Substitutions in a minibinder against a Deinococcus Roadblock/LAMTOR2 protein

The target was a Roadblock/LAMTOR2 domain-containing protein from Deinococcus, and the sequence used may represent a single domain of it.

Target sequence: MQQIKGDRITSESQNYVSFDTGGLPLGIQKTLDAESVIISYDLRDYEGLYDQHREQILDLINSVALRHRQICFLIDRERLLICNKFYVSPETDALNLFTAQLQAIHDALLDYLTTVQEAPETAWLREARAAYLRQQPRPQA

The starting design was a helical minibinder of 81 residues.

Starting sequence: MSKEELKKGAKKMKESMKREAKKQGLSEEEIEEAFEILKEGNISEEGFEKAVEKYPQLQILKLFYKVFPDKYKEEFKFMFD

The two are predicted to dock like this:
Amino acid sequence: MQQIKGDRITSESQNYVSFDTGGLPLGIQKTLDAESVIISYDLRDYEGLYDQHREQILDLINSVALRHRQICFLIDRERLLICNKFYVSPETDALNLFTAQLQAIHDALLDYLTTVQEAPETAWLREARAAYLRQQPRPQA
Amino acid sequence: MSKEELKKGAKKMKESMKREAKKQGLSEEEIEEAFEILKEGNISEEGFEKAVEKYPQLQILKLFYKVFPDKYKEEFKFMFD
Repeated sequence: MQQIKGDRITSESQNYVSFDTGGLPLGIQKTLDAESVIISYDLRDYEGLYDQHREQILDLINSVALRHRQICFLIDRERLLICNKFYVSPETDALNLFTAQLQAIHDALLDYLTTVQEAPETAWLREARAAYLRQQPRPQA
Repeated sequence: MSKEELKKGAKKMKESMKREAKKQGLSEEEIEEAFEILKEGNISEEGFEKAVEKYPQLQILKLFYKVFPDKYKEEFKFMFD
């Protein structure tokens, strides 16, 4: 399980913090109303693949999302957002909620990554990605 | 928000931070030292940086402070009142 303690902040502004969690950027955004937080992973997983594999991509994402029903899995063509928005108030144990949300999103990410890297039913994605990468111009070193 | 509500929220936040620090593996003595570092820094980003420098296990608290909605950050100033 990935730990936050070794991660470093990679960018920061008044309303947004990004940091590296094992090579994947995690984004945390405060809203301007100052009552909610959005935690997200933004993956460009379907570059070159979405138009030809739309149905299979949606089926894959739905199958993972059903295992993580409190987490939003949003598809914007080539991008997959694994994210959630939660609200805080003075009566809320906000730190406990934050850490629970962060853990839940991380668990969803790990399940997704494991599924696309190892599951037999997603072999089509690995094959499609390999085919796409072979078509891309690459200098031979 | 009244000053009394802010003080009540600050007490709850301090206890929540202690619970999280224990989950991260710090002893009671290490937690007290970390809180002294935060108190010396007036509960600021610089204070959290110093606390994490000595106790890296507290990185989650620093992250939380950076992203916690600004209108509730007044509570932090009452943690040691």

The site on the target comprised a helix bearing A94, L95, F98, T99 and L102, strands bearing E12, V17, I28, K30 and V37, and loops bearing I9, D33, A34, V88 and D93. The binder faced it mainly with helices 1 and 4. All structures and outcomes were computed, and none was measured experimentally.

Each variant was built from and compared with the template, the best design up to that point. In the text below, target residues are labelled as such, and all others belong to the binder.

1. Owing to S16Q+E75D, the complex was predicted to weaken. In helix 1, S16 had donated a hydrogen bond to target D93. The longer glutamine lay against that residue and bonded to the backbone of target L95 instead. Position 75, in helix 4, only grazed target P90 with either side chain. The lost bond to the aspartate was a plausible cause, although the two substitutions were not separated.

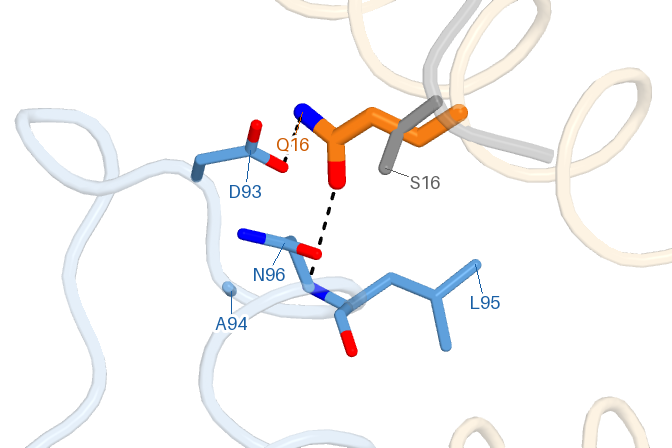
S16Q beside target D93, A94, L95 and N96, with the old side chain in gray, the new one in orange and target residues in blue. Dashes in these pictures mark polar contacts in a single prediction; the discussion ignores those that don't recur across predictions.

2. With Q59N, predicted affinity remained about that of the template. Q59, in helix 4, had formed a hydrogen bond to the backbone of target D7. Asparagine, one methylene shorter, merely brushed target I4 and D7, and K66 also lost its packing against target E12. The backbone bond apparently contributed little, as is common where water can satisfy the same groups. The starting design remained the template.

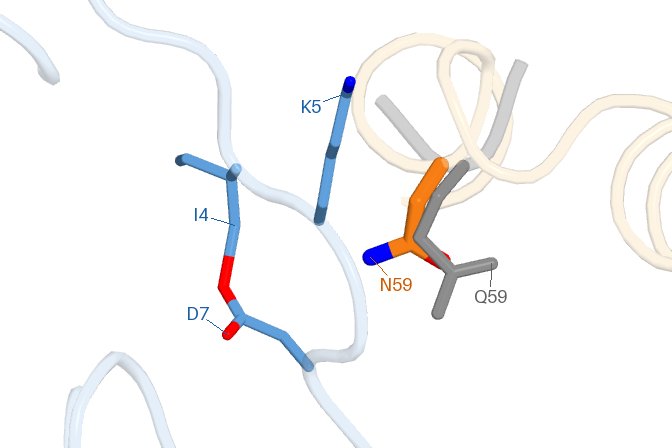
Q59N with target I4, K5 and D7.

3. The binder with S16A+Y72N was expected to bind less avidly than the template. Alanine kept the contact with target L95 but had no hydroxyl to offer target D93. In helix 4, Y72 had rested against target S89 and P90, whereas the smaller asparagine reached only the proline. E20 also lost contact with target L95. This was another setback in which the bond from S16 disappeared, but removal of the aromatic ring could equally have been responsible.

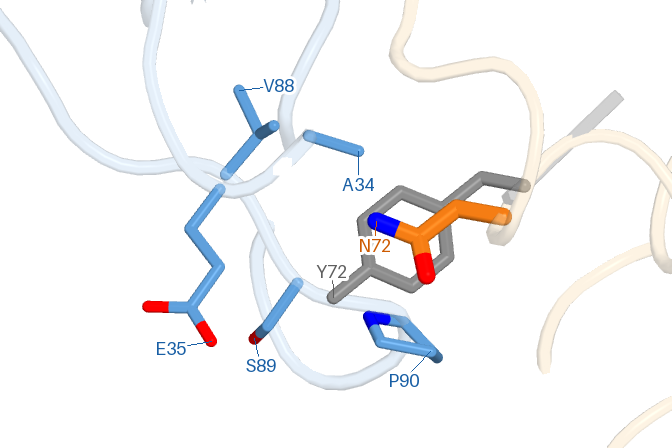
Y72N with target A34, E35, V88, S89 and P90.

4. The K62Y variant was judged an improved binder in the predictions. K62, in helix 4, had made only glancing contact with target I9, whereas tyrosine settled against it. A broad ring probably covered this branched hydrocarbon better than a flexible, charged lysine could. The surrounding contacts shifted as well: Q59 met target R8, V67 gained a backbone hydrogen bond to target K30, and F68 left target A94 and reached target V37. S16 lost its contact with target L95, as did I60 with target F98. This variant became the template.

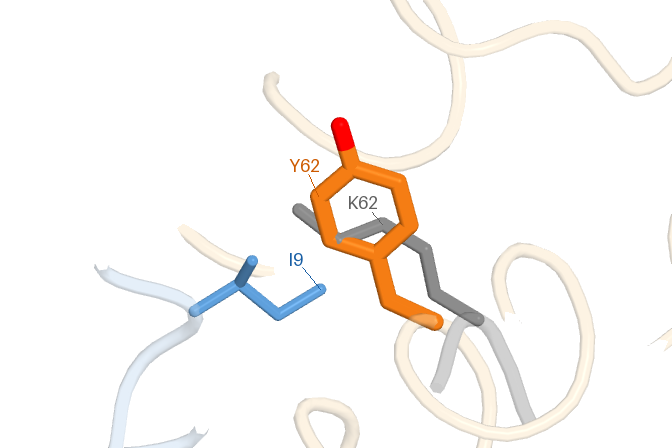
K62Y beside target I9.

5. Introducing M17Y+F68E gave far looser predicted binding, and the complex could no longer be modelled reliably. M17, in helix 1, had lain against target L95. F68, in helix 4, had occupied a nonpolar patch formed by target A34, V37, V88 and F98. A carboxylate there would be expected to shed water without finding a compensating charge, while tyrosine might fit poorly where flexible methionine had been. Either substitution could have caused the loss.

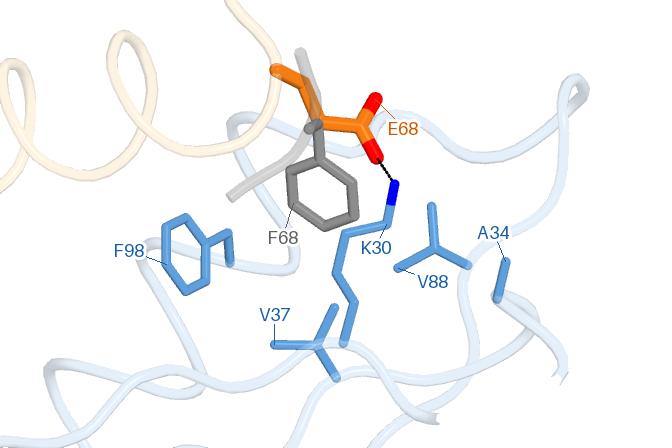
F68E with target K30, A34, V37, V88 and F98.

6. The Q24K substitution left computed affinity about unchanged. Q24, in helix 1, had no persistent contact with the target, and lysine came only just within reach of target I4. The backbone hydrogen bond from V67 to target K30 disappeared without evident cost. Position 24 seemed too peripheral for the added charge to matter, and the substitution was not kept.

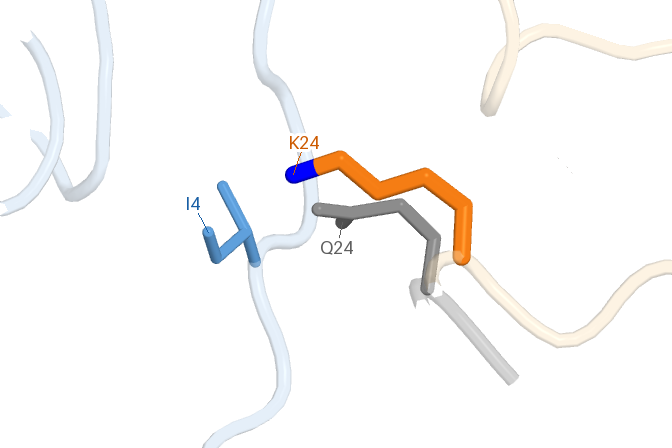
Q24K near target I4.

7. Owing to F64N, the modelled complex weakened greatly. F64, in helix 4, had spanned A94, L95 and F98 on the target helix. Asparagine still touched the latter two but no longer reached target A94. F68 and K71 picked up contacts with that alanine, while Y72 lost its own. This single substitution marked position 64 as critical, presumably because a small polar amide could not replace a large ring on a hydrophobic surface.

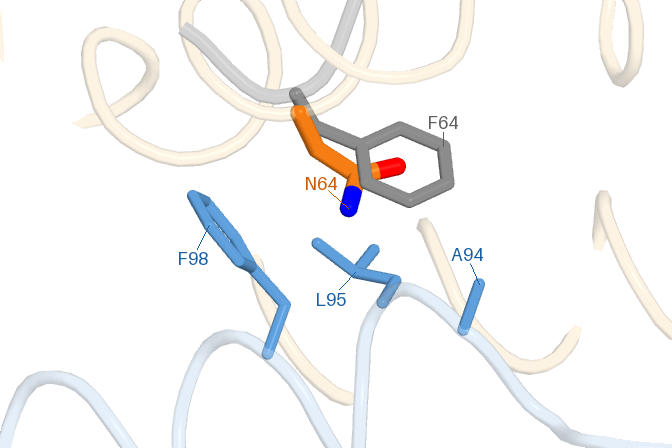
F64N with target A94, L95 and F98.

8. With M13L+Y62L, predicted affinity fell far below that of the template, and no dependable binding arrangement emerged. M13, in helix 1, had made no regular contact with the target, whereas Y62 had covered target I9. Losing the ring might have surrendered the earlier gain, but lysine at position 62 had still allowed a complex to form. The contacts therefore did not explain so large a loss. Leucine at position 13 might have disturbed the binder's own packing, although its effect was not isolated.

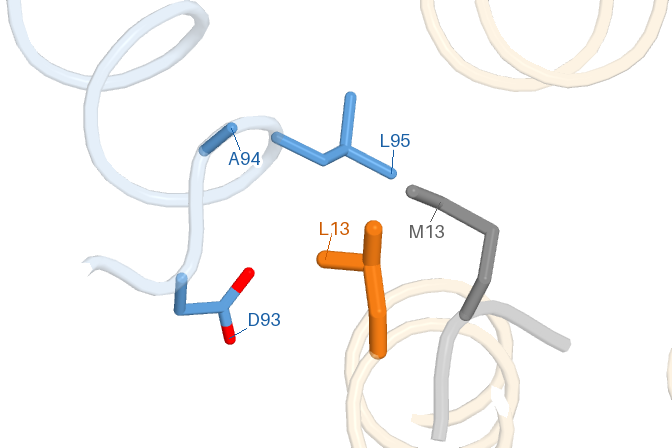
M13L with target D93, A94 and L95, shown with the variant laid onto the earlier design's pose.

9. The binder with E20Q was expected to bind about as avidly as the template. In helix 1, E20 had lain along target L95 and T99 and formed a hydrogen bond to the threonine. Glutamine, nearly identical in shape, did the same. K23 gained a hydrogen bond to target N96, and F68 lost contact with target F98. The negative charge at position 20 appeared unnecessary, as would be expected with a neutral hydroxyl for a partner. The template was unchanged.

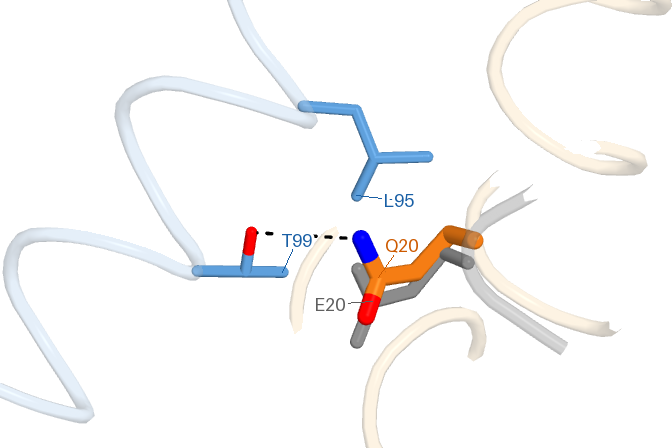
E20Q with target L95 and T99.

10. The M17A+V67D variant was predicted to be a severely impaired binder, with no trustworthy placement on the target. Alanine removed most of the side chain that had met target L95. V67, in helix 4, had fitted against target I28 and F98, so aspartate put a charge where there had been hydrophobic contact. Both changes were chemically unfavorable, and their shares of the loss could not be assigned.

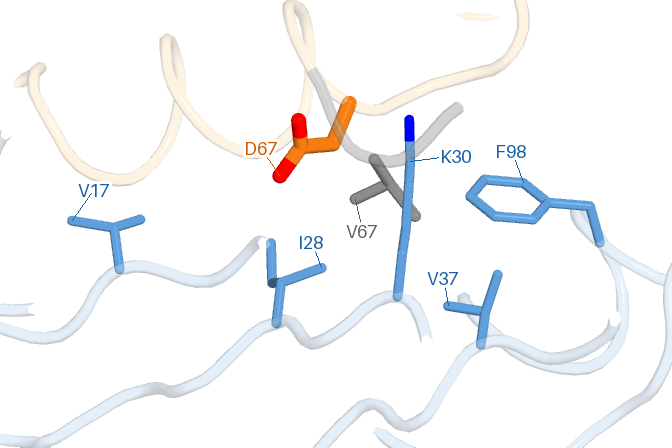
V67D with target V17, I28, K30, V37 and F98.

11. Introducing K66H+K71V, both in helix 4, led to much looser binding in the model. K66 had run alongside target I9 and E12, forming a salt bridge with the glutamate and a backbone hydrogen bond to target K30. Histidine kept the contact with target I9 and a hydrogen bond to target E12, but lost the salt bridge and the backbone bond. K71 had leaned on target V88, whereas valine found no lasting partner. A short, largely neutral imidazole was probably a poor replacement for lysine beside an acid, though the loss at position 71 may also have contributed.

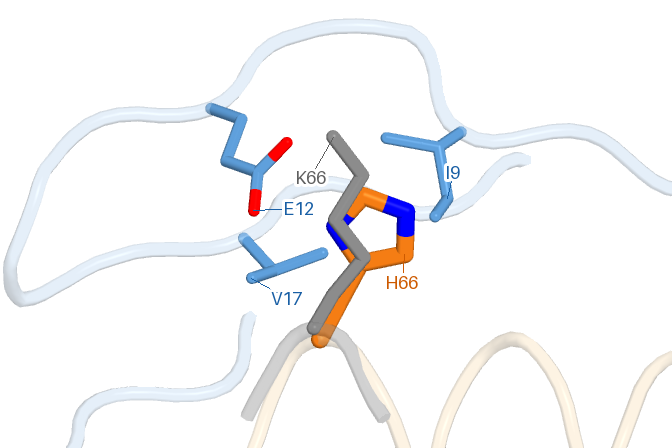
K66H with target I9, E12 and V17.

12. The E20H substitution roughly preserved predicted affinity. Like glutamate and glutamine, histidine contacted target L95 and T99 and formed a hydrogen bond to the threonine. Elsewhere, I60 regained contact with target F98 as F68 lost it. Position 20 thus seemed to accept differently shaped polar side chains able to make the same contacts. E20 stayed in the template.

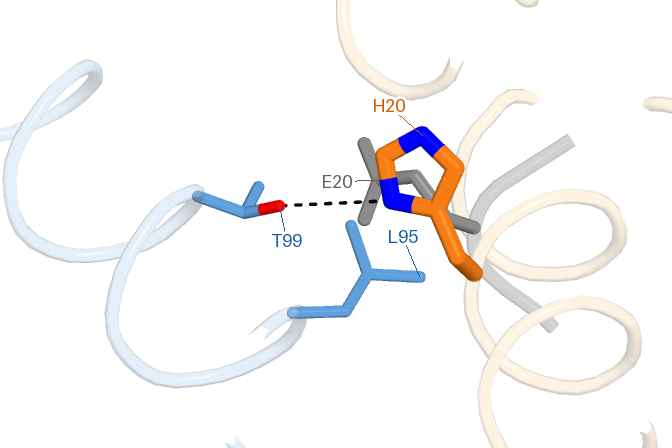
E20H with target L95 and T99.

13. Owing to S16H+K66D, the predicted complex weakened drastically, and the binder's position became uncertain. The serine that had bonded to target D93 gave way to a bulky ring, and the lysine paired with target E12 gave way to an acid. Repulsion between aspartate and glutamate was a likely contributor, consistent with the poor result when K66 was replaced by histidine. Neither position, however, had been changed alone.

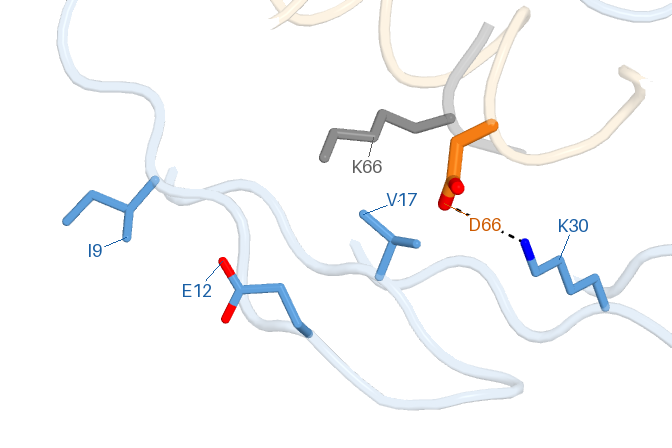
K66D with target I9, E12, V17 and K30.

14. With F64L, computed affinity dropped far below that of the template. Leucine retained contact with target L95 and F98 but, like asparagine, fell short of target A94. I60 also lost target T99, F68 lost target F98, and V67 lost its backbone bond to target K30. A new hydrogen bond from Q59 to the backbone of target I9 did not compensate. Because leucine is itself nonpolar, hydrophobicity alone seemed insufficient here, and the reach and flat face of phenylalanine probably mattered.

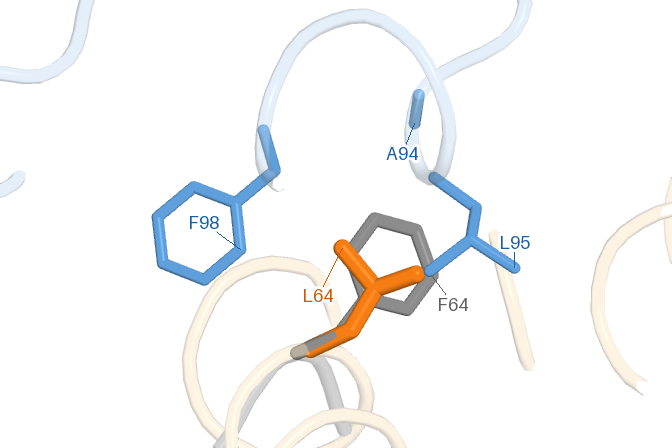
F64L with target A94, L95 and F98.

15. The binder with R19M was expected to bind less avidly than the template. R19, in helix 1, had formed a salt bridge with target D93, whereas methionine made no sustained contact with the target. The substitution removed both a specific pairing and a positive charge near an acidic residue, and this variant could not show which mattered.

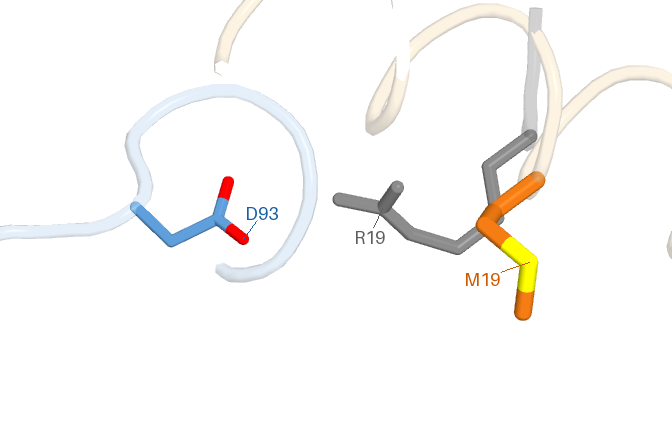
R19M near target D93.

16. The R19K+P69K variant was assessed as an improved binder in the predictions. Lysine at position 19 kept the positive charge but lost the salt bridge to target D93. In helix 4, P69 had only skimmed target K30, whereas K69 formed a salt bridge with target E12, joining K66 at that glutamate. K71 gained contact with target D33 and a hydrogen bond to its backbone, while V67 lost its backbone bond to target K30. The new charge pair was a plausible source of the gain, and removing proline may also have relaxed the helix. Both substitutions were carried into the template.

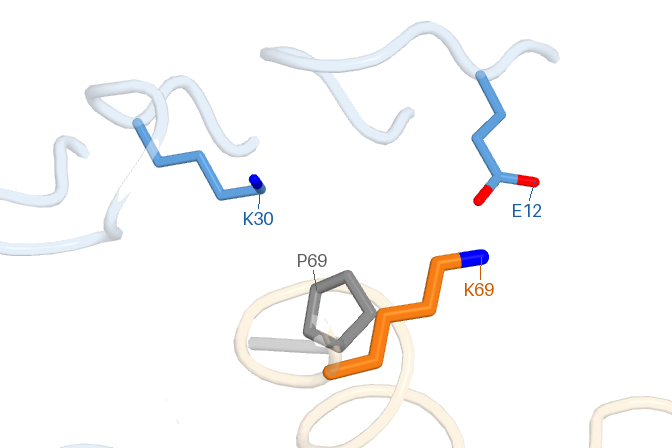
P69K with target E12 and K30.

17. Introducing K19R left predicted binding about steady. Arginine restored the salt bridge to target D93 that lysine had not made, yet brought no clear benefit, and K19 was kept. Since either residue served when K69 was present, the preceding gain most likely came from P69K. The comparison also suggested that methionine had fared worse for lack of a positive charge rather than of the bridge itself, although it had been tested in an earlier template.

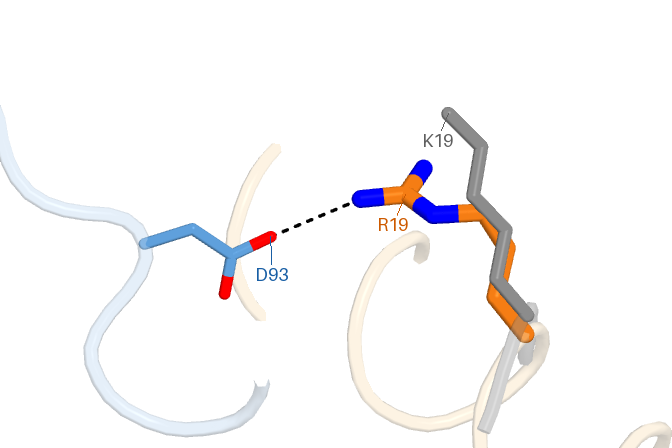
K19R near target D93.

The best design overall was variant 16, which differed from the start by R19K+K62Y+P69K. It was predicted to bind better than the starting design, and its interface was modelled with confidence.

Final sequence: MSKEELKKGAKKMKESMKKEAKKQGLSEEEIEEAFEILKEGNISEEGFEKAVEKYPQLQILYLFYKVFKDKYKEEFKFMFD

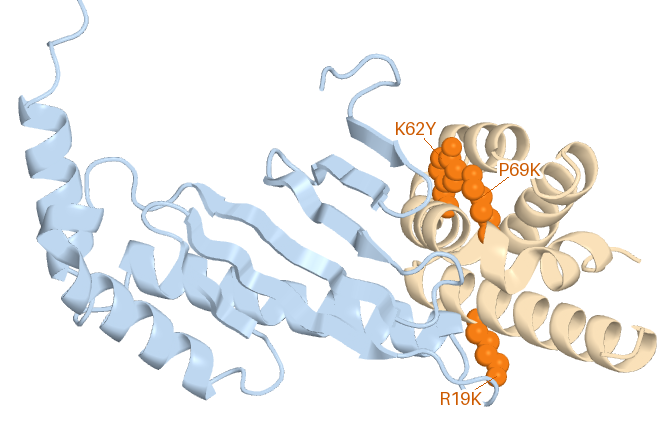
The whole final complex, with the target in pale blue, the binder in pale orange and the side chains that differ from the start as orange spheres.

The predictions favored a binder that covered the target's nonpolar surface with helix 4. The clearest requirement was phenylalanine at position 64, across target A94, L95 and F98, where both a small polar and an aliphatic replacement were very costly. Tyrosine at position 62, against target I9, was preferred to lysine. I60, L61 and L63 extended the hydrophobic face but were never varied. M17, V67 and F68 also made nonpolar contacts, with support for their importance coming only from paired substitutions.

Around this core, the predictions favored positive side chains near the target's acids: lysines at positions 66 and 69 for target E12, and lysine or arginine at position 19 near target D93. Serine at position 16, bonded to target D93, appeared worth keeping, again on paired evidence. Positions 20, 24 and 59 tolerated the polar alternatives tried. The changes to avoid were shrinking F64, removing the positive charge at position 19 and, by inference, placing an acid at position 66 beside target E12 or at positions 67 and 68 against the hydrophobic surface.